The starting design is a 90-residue minibinder that lays helices 1 and 4 against its target, the helix-turn-helix domain of a Cro/C1-type transcriptional regulator.

Target sequence: MQSTTLFDFLYIFYYYKYIKYTKGKGGPKLFTYKPLWKLLLERDMNKQDLRKALGFGPSTIAKMGKGEYVSLEVIDKICTYFGVPVEDVIEHIPDPEENEKTTEE

Starting binder: SKERERRILALMLRIMRLFIRYYETGDPEVLEELRSALRELYRVYGSKEVRRITELADSKSSYSSDEIVDLADEFEEESKAYLAKVLAQQ

The two are predicted to dock like this:
Amino acid sequence: MQSTTLFDFLYIFYYYKYIKYTKGKGGPKLFTYKPLWKLLLERDMNKQDLRKALGFGPSTIAKMGKGEYVSLEVIDKICTYFGVPVEDVIEHIPDPEENEKTTEE
Amino acid sequence: SKERERRILALMLRIMRLFIRYYETGDPEVLEELRSALRELYRVYGSKEVRRITELADSKSSYSSDEIVDLADEFEEESKAYLAKVLAQQ
């Protein structure tokens, strides 16, 4: 019980250090779904609403929530549903430090 | 109490996981979960550092990678300090 809790902390502190080291703040991922999440917020939708509207399974939504890649077919369906270009759904992550410095405050 | 300690530790673990997930995804739903968890932790462990982090996490609609790392670093430091205190008491 206590040893399980200590292990969980050691793991999470190690993992946090690892993701900062490997890709600055972005880790190994080359694409982000940040535009999609902002689009959903603007349309007063949540992930459940998106899943229901497009017939996605829970694993597809879970992958996107974790920042994992999905098929281009999934991306196509989202673009078609909202009538938006790919750039409103995914964004390529160059150097995160340079991109993130221009965000609004 | 031991029950309060377990709750604080559980919340701290959850908050660290939420910081990491927000750093990885930028998902506003994750940010709202993070805010809720920080407010809950503040109610049971209202340190000066947790208060500040909670207020900063509530101050903007979104955070850059640099901004969220700054908050997460402060929270990691506070979590390590609390864990060390608990371990010293056995």
């Amino acid at each position: 019980m206590q040893s399980t809790t200590l292990f969980d902390f050691l793991y999470i502190f190690y993992y946090y250090k690892y993701i900062k080291y490997t890709k600055g703040k972005g880790g190994p991922k080359l694409f982000t779904y940040k535009p999609l999440w902002k689009l959903l917020l603007e349309r007063d939708m949540n992930k459940q609403d998106l899943r229901k509207a497009l017939g996605f399974g829970p694993s597809t939504i879970a992958k996107m929530g974790k920042g994992e890649y999905v098929s281009l077919e999934v991306i196509d369906k989202i673009c078609t549903y909202f009538g938006v270009p790919v750039e409103d759904v995914i964004e390529h992550i160059p150097d995160p430090e340079e991109n993130e410095k221009t965000t609004e405050e | 109490s031991k029950e309060r300690e377990r709750r604080i530790l559980a919340l701290m673990l959850r908050i660290m996981r939420l910081f990491i997930r927000y750093y990885e995804t930028g998902d506003p739903e994750v940010l709202e979960e993070l805010r809720s968890a920080l407010r809950e932790l503040y109610r049971v462990y209202g340190s000066k550092e947790v208060r500040r982090i909670t207020e900063l996490a509530d101050s903007k609609s979104s955070y850059s990678s640099d901004e969220i790392v700054d908050l997460a670093d402060e929270f990691e430091e506070e979590s390590k300090a609390y864990l060390a205190k608990v371990l010293a008491q056995q």

Binder L9, M12, L13, M16 and I20 in helix 1 cover a largely hydrophobic strip around target F9, I12, Y16 and I19. From helix 4, binder D73 hydrogen-bonds to target Y16 and forms a salt bridge with target K20.

All structures and binding effects here come from prediction, not laboratory measurement. Each step mutates the template, the best design so far.

## Step 1: K60→R

Binder loop residue K60 has no steady target contact. When you put K60→R into the binder, predicted affinity holds about level, and the template stays. The pose shifts and binder Q90 reaches target M1, but the arginine lies near target K77, a like charge that may offset any gain.

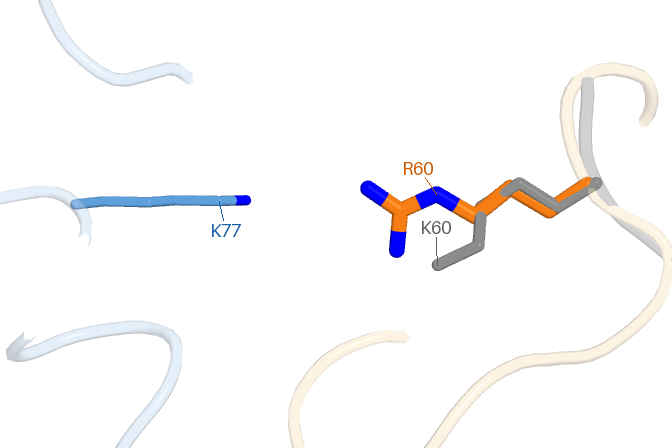
K60→R near target K77, with the old side chain gray, the new one orange and target residues blue. Each close-up shows one of several predicted models, with close polar atoms joined by dashes; some don't hold up in repeat predictions, and the text doesn't count them.

## Step 2: D70→V

Binder D70, in helix 4, has no lasting partner. Should D70→V be made, predicted recognition improves, giving a new template. In a shifted pose, valine nestles against target W37, K38 and L41, and binder R52 pairs with target E42. An aromatic ring, a leucine and a lysine's hydrocarbon stem probably suit valine better than a carboxylate.

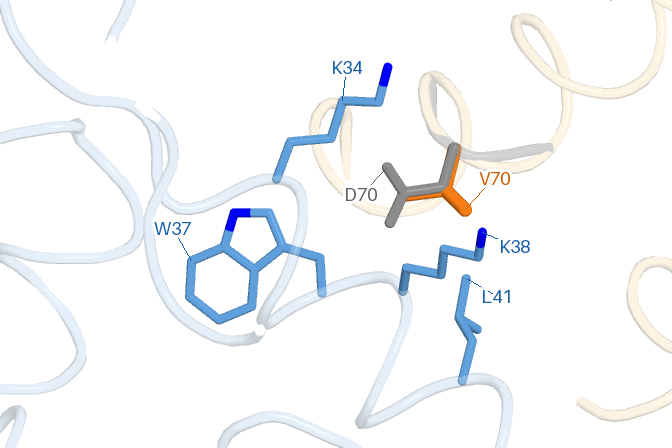
D70→V beside target K34, W37, K38 and L41.

## Step 3: S64→P/A72→H/E74→D/L83→F

Binder loop residue S64 grazes target K47. In helix 4, A72 meets target Y16, E74 pairs with target K38, and L83 touches target F9. These mutations make predicted binding much weaker and are dropped. No reliable pose emerges. Larger rings at 72 and 83 may crowd the target's aromatics, but no mutation is tested alone.

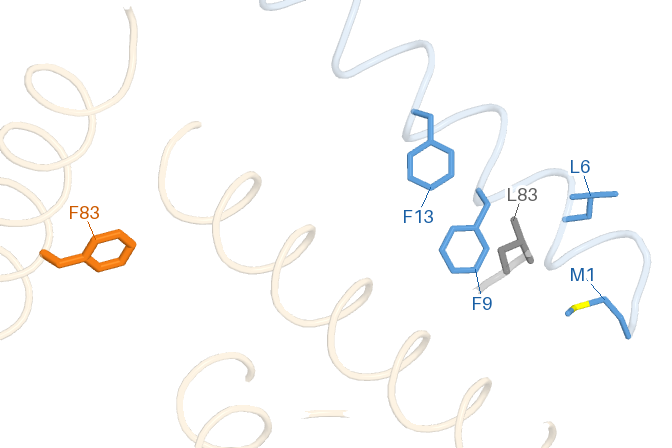
L83→F with target M1, L6, F9 and F13.

## Step 4: L9→I/Y23→G

In binder helix 1, L9 contacts target M1, T5 and F9, while Y23 lies against target I19 and K23. Next to the template, this variant is predicted to bind far worse and is discarded. Its placement is uncertain. Glycine removes a packing ring and favors helices poorly, though isoleucine's different branching could also contribute.

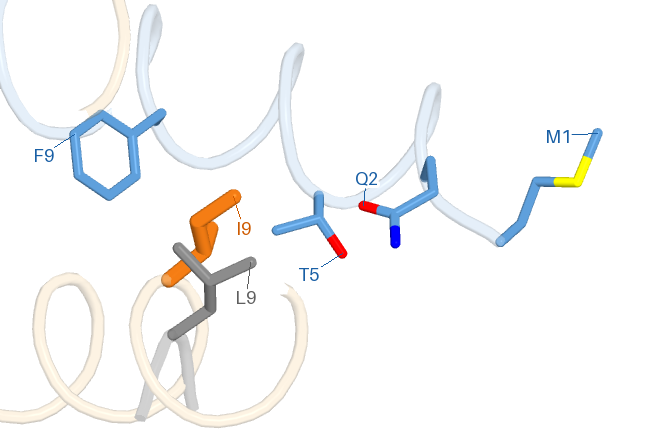
L9→I with target M1, Q2, T5 and F9.

## Step 5: E55→R/S65→D

Neither binder E55 in helix 3 nor S65 in helix 4 steadily touches the target. When you put in both mutations, predicted affinity rises, and the variant becomes the template. D65 forms a salt bridge with target K23, while R55 finds no stable partner. The new charge pair is the likelier cause, although it is not isolated.

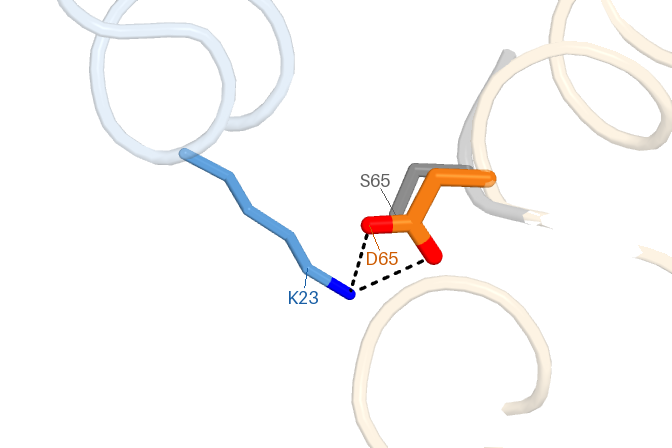
S65→D beside target K23.

## Step 6: L9→N/D73→T

Binder L9 rests on target T5 and F9; D73 hydrogen-bonds to target Y16 and pairs with target K20 and K34. Should both be mutated, modelled recognition deteriorates sharply, so the template stands. No dependable pose is found. Asparagine is polar for a hydrophobic site and threonine cannot form salt bridges, so either could be responsible.

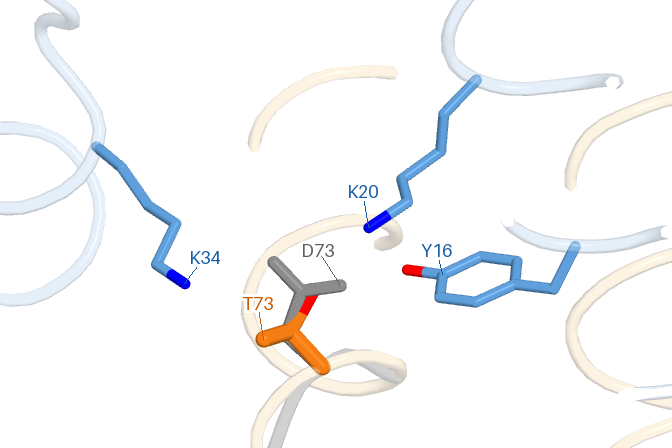
D73→T with target Y16, K20 and K34.

## Step 7: L13→Y/R17→Y/L56→M/E76→N

Binder L13 touches target D8 and F9, R17 touches target I12, L56 brushes target L41, and E76 lies on target F13 and Y16. The combination makes predicted binding far weaker and is set aside. The complex has no trustworthy arrangement. Two tyrosines may be too bulky for helix 1's contact face, but the blame cannot be assigned.

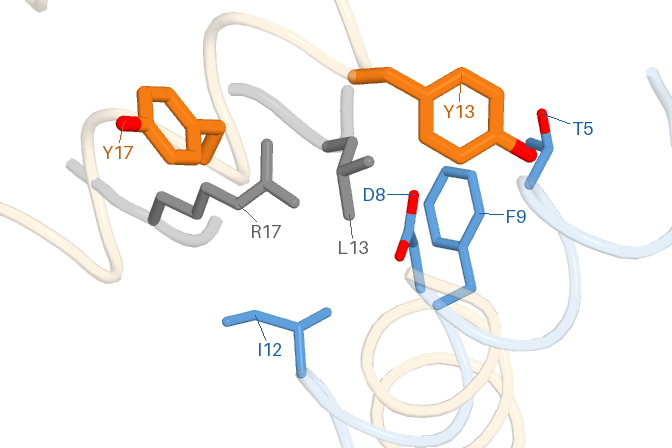
L13→Y/R17→Y with target T5, D8, F9 and I12.

## Step 8: R6→Q/K60→E

Binder R6, in helix 1, has no steady partner, and K60 only skims target L41, M45 and N46. Next to the template, this variant binds better in the model and replaces it. Q6 remains free, while E60 settles against target K47. Binder R55 gains a salt bridge to target D44, though D66 loses target W37 and K47. Removing positive charge plausibly suits this lysine-rich target.

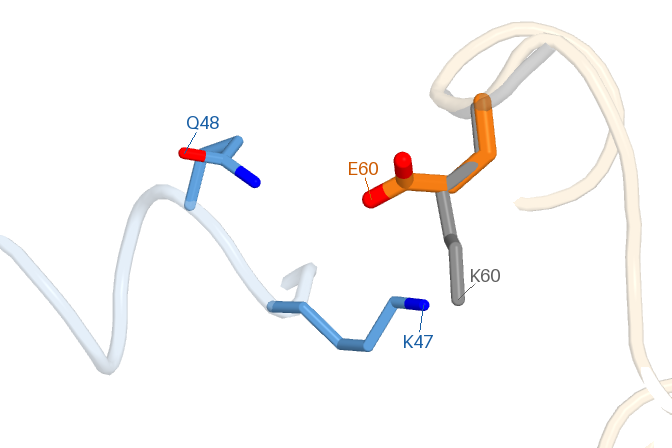
K60→E beside target K47 and Q48.

## Step 9: E24→L/Y63→F/E74→V/E76→A

Binder E24 hydrogen-bonds to target Y15 and touches target I19, while Y63 has no steady contact. E74 lies on target L41, and E76 on target F13 and Y16. When you put in all four mutations, computed affinity rises, and they join the template.

Binder L24, V74 and A76 keep target I19, L41 and F13 respectively, and F63 stays unengaged. Replacing carboxylates beside hydrophobic groups probably outweighs the lost hydrogen bond, though the credit belongs to the set.

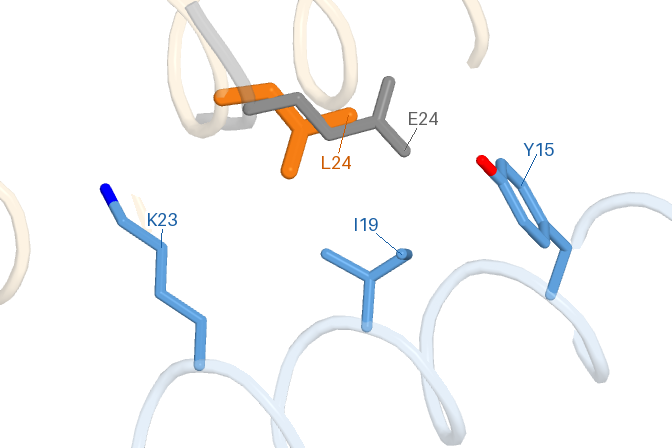
E24→L with target Y15, I19 and K23.

## Step 10: L13→E/R55→N/E60→I

Binder L13 contacts target D8 and F9, and R55 grazes target D44. E60 touches target N46 and K47, hydrogen-bonding to the latter's backbone. Should these mutations be made, predicted recognition deteriorates, and the template is retained. E13 puts negative charge beside target D8, N55 has no partner, and I60 keeps only target N46. Repulsion and the lost hydrogen bond are both plausible costs.

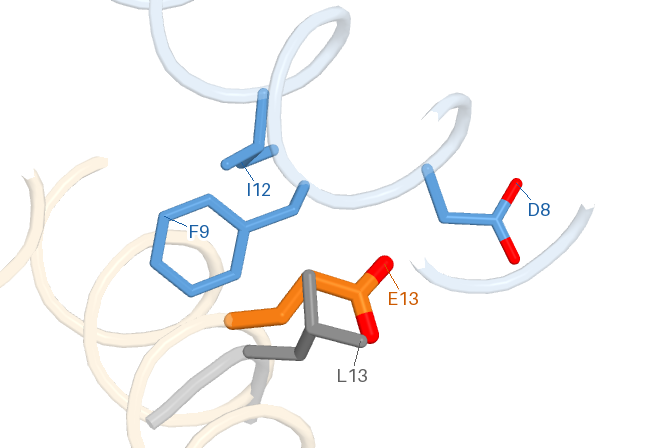
L13→E with target D8, F9 and I12.

## Step 11: L13→S/E60→V/D73→V/L83→E

Binder L13 and L83 both contact target F9, E60 holds target N46 and K47, and D73 engages target Y16 and K20. These mutations make modelled binding much weaker and are not kept. The binder shifts: S13 scarcely reaches target F9, L9 and M12 lose it, and V73 moves to target Y14. Stripping hydrophobic cover and polar anchors together probably unseats it.

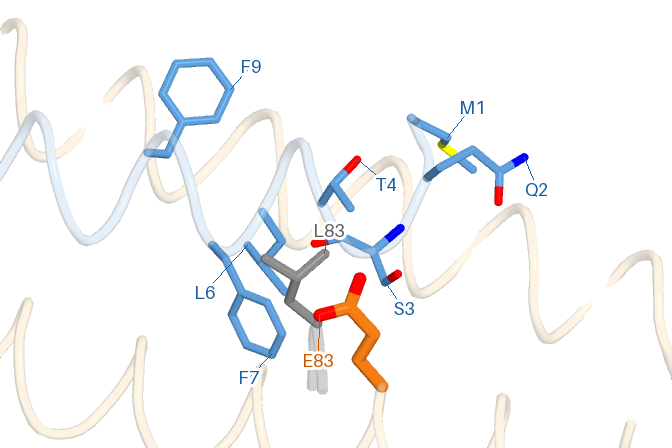
L83→E with target M1, L6, F7 and F9.

## Step 12: L9→M/L13→R

Binder L9 touches target M1, T5 and F9, and L13 touches target D8 and F9. Next to the template, this variant is expected to bind far worse and is abandoned. No convincing pose remains. Arginine might have paired with target D8, yet every variant replacing L13 fares poorly, suggesting that leucine's fit matters, although other mutations always accompany the change.

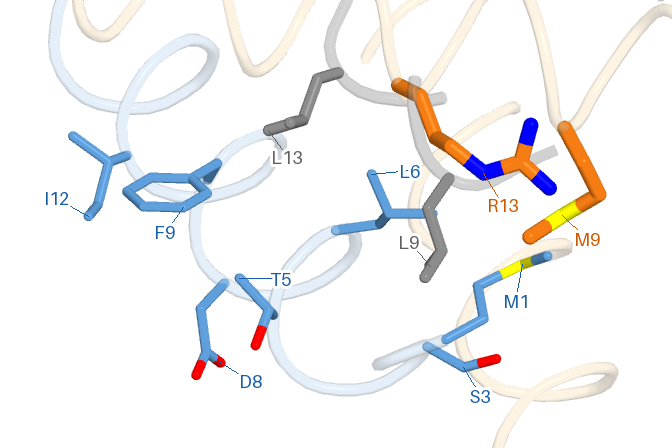
L9→M/L13→R with target T5, D8, F9 and I12.

## Step 13: R17→K

Binder R17 leans on target I12. When you put R17→K into the binder, predicted affinity is essentially unchanged, as is the template. Lysine makes the same contact, presumably through the hydrocarbon stem both residues offer.

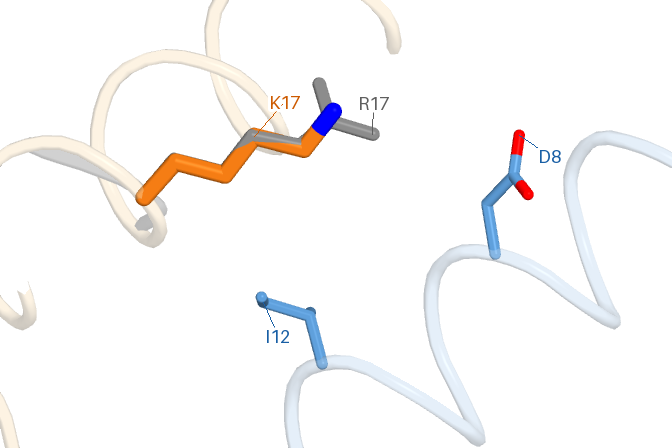
R17→K with target D8 and I12.

## Step 14: S64→Y/A72→V/A81→S

Binder S64 hydrogen-bonds to the backbone of target G65, A72 touches target Y16, and A81 has no steady contact. Should all three be mutated, predicted recognition improves, making this the template. Y64 spreads across target K47, G65 and K66, V72 keeps target Y16, and S81 remains free. Binder E60 also gains a salt bridge with target K47. The tyrosine's broader surface is a likely contributor.

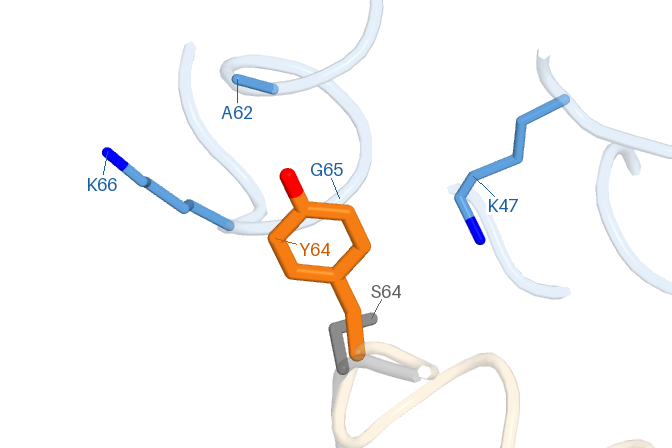
S64→Y with target K47, A62, G65 and K66.

## Step 15: Q6→Y/R52→K

Binder Q6 brushes target M1, while R52 in helix 3 contacts target L41 and hydrogen-bonds to the backbone of target E42. The pair makes predicted binding little different and is not adopted. Y6 only skims target T5. K52 preserves those two interactions and pairs with target D44, so either long cation seems adequate.

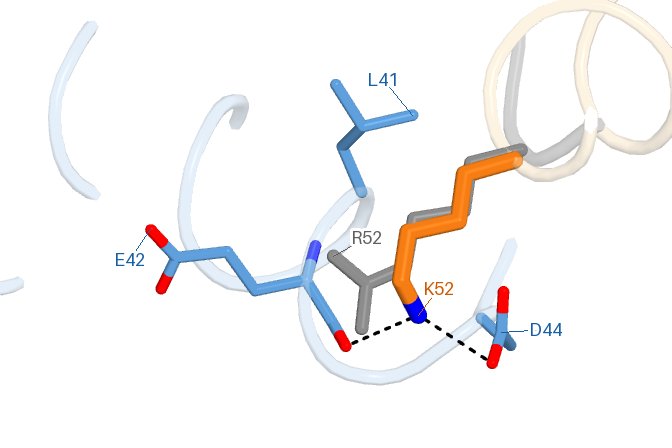
R52→K with target L41, E42 and D44.

## Step 16: Y64→F/D66→S/V72→I

Binder Y64 covers target K47, G65 and K66, and V72 meets target Y16. D66, in helix 4, pairs with target K29, hydrogen-bonds to target T32 and touches target K34. Next to the template, this variant is computed to bind far worse and is rejected. Its pose is unresolved. Losing D66's charge is the largest chemical change, though the subtler swaps may matter.

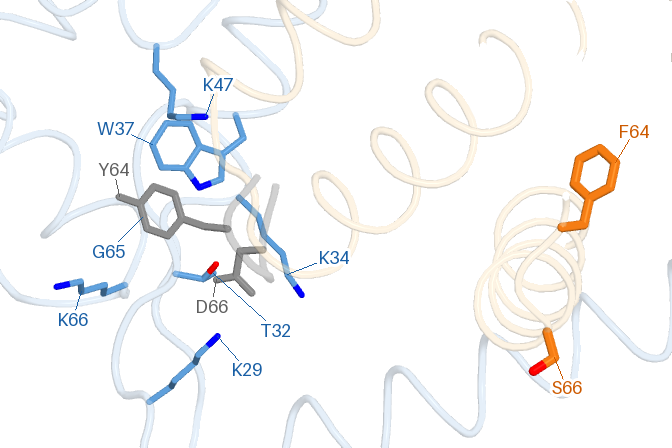
Y64→F/D66→S with target K29, T32, K34 and K47.

## Step 17: Y23→A/D66→S

Binder Y23 lies against target I19 and K23, and D66 engages target K29, T32 and K34. When you put in both mutations, predicted affinity falls steeply, leaving the template unchanged. No credible pose results. Shrinking Y23 and neutralizing D66 have each accompanied another large loss, so both residues may matter.

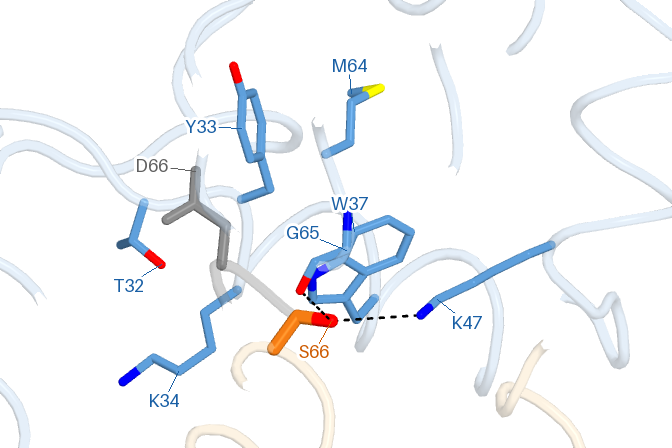
D66→S with target T32, K34, W37 and K47.

## What the target wants

The best design comes from step 14 and carries the mutations of steps 2, 5, 8, 9 and 14. It has a confidently modelled interface and is predicted to bind far better than the start.

Final binder: SKEREQRILALMLRIMRLFIRYYLTGDPEVLEELRSALRELYRVYGSKEVRRITRLADSESSFYDDEIVVLVDVFAEESKSYLAKVLAQQ

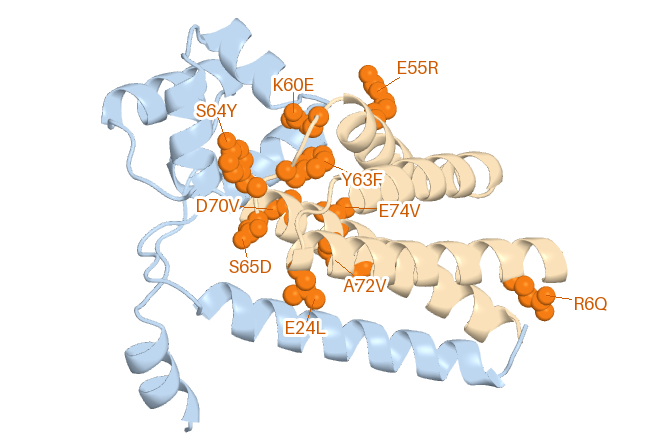
The final complex, with the target pale blue, the binder pale orange and side chains differing from the start as orange spheres.

The predictions favor hydrophobic cover for the target's F9-to-I19 strip, supplied by binder L9, M12, L13, M16, I20, Y23 and L24, with V72, A76 and L83 alongside. Binder V70 and V74 suit the patch around target W37 and L41, and Y64 offers a broad ring near target G65.

They also favor acids facing the target's lysines: binder E60 for K47, D65 for K23, D66 for K29 and D73 for K20. Binder positions 17 and 52 accept arginine or lysine.

The changes to avoid are replacing binder L9 or L13, shrinking Y23, and neutralizing E60, D66 or D73. Each warning rests on combined mutations, so individual costs remain uncertain.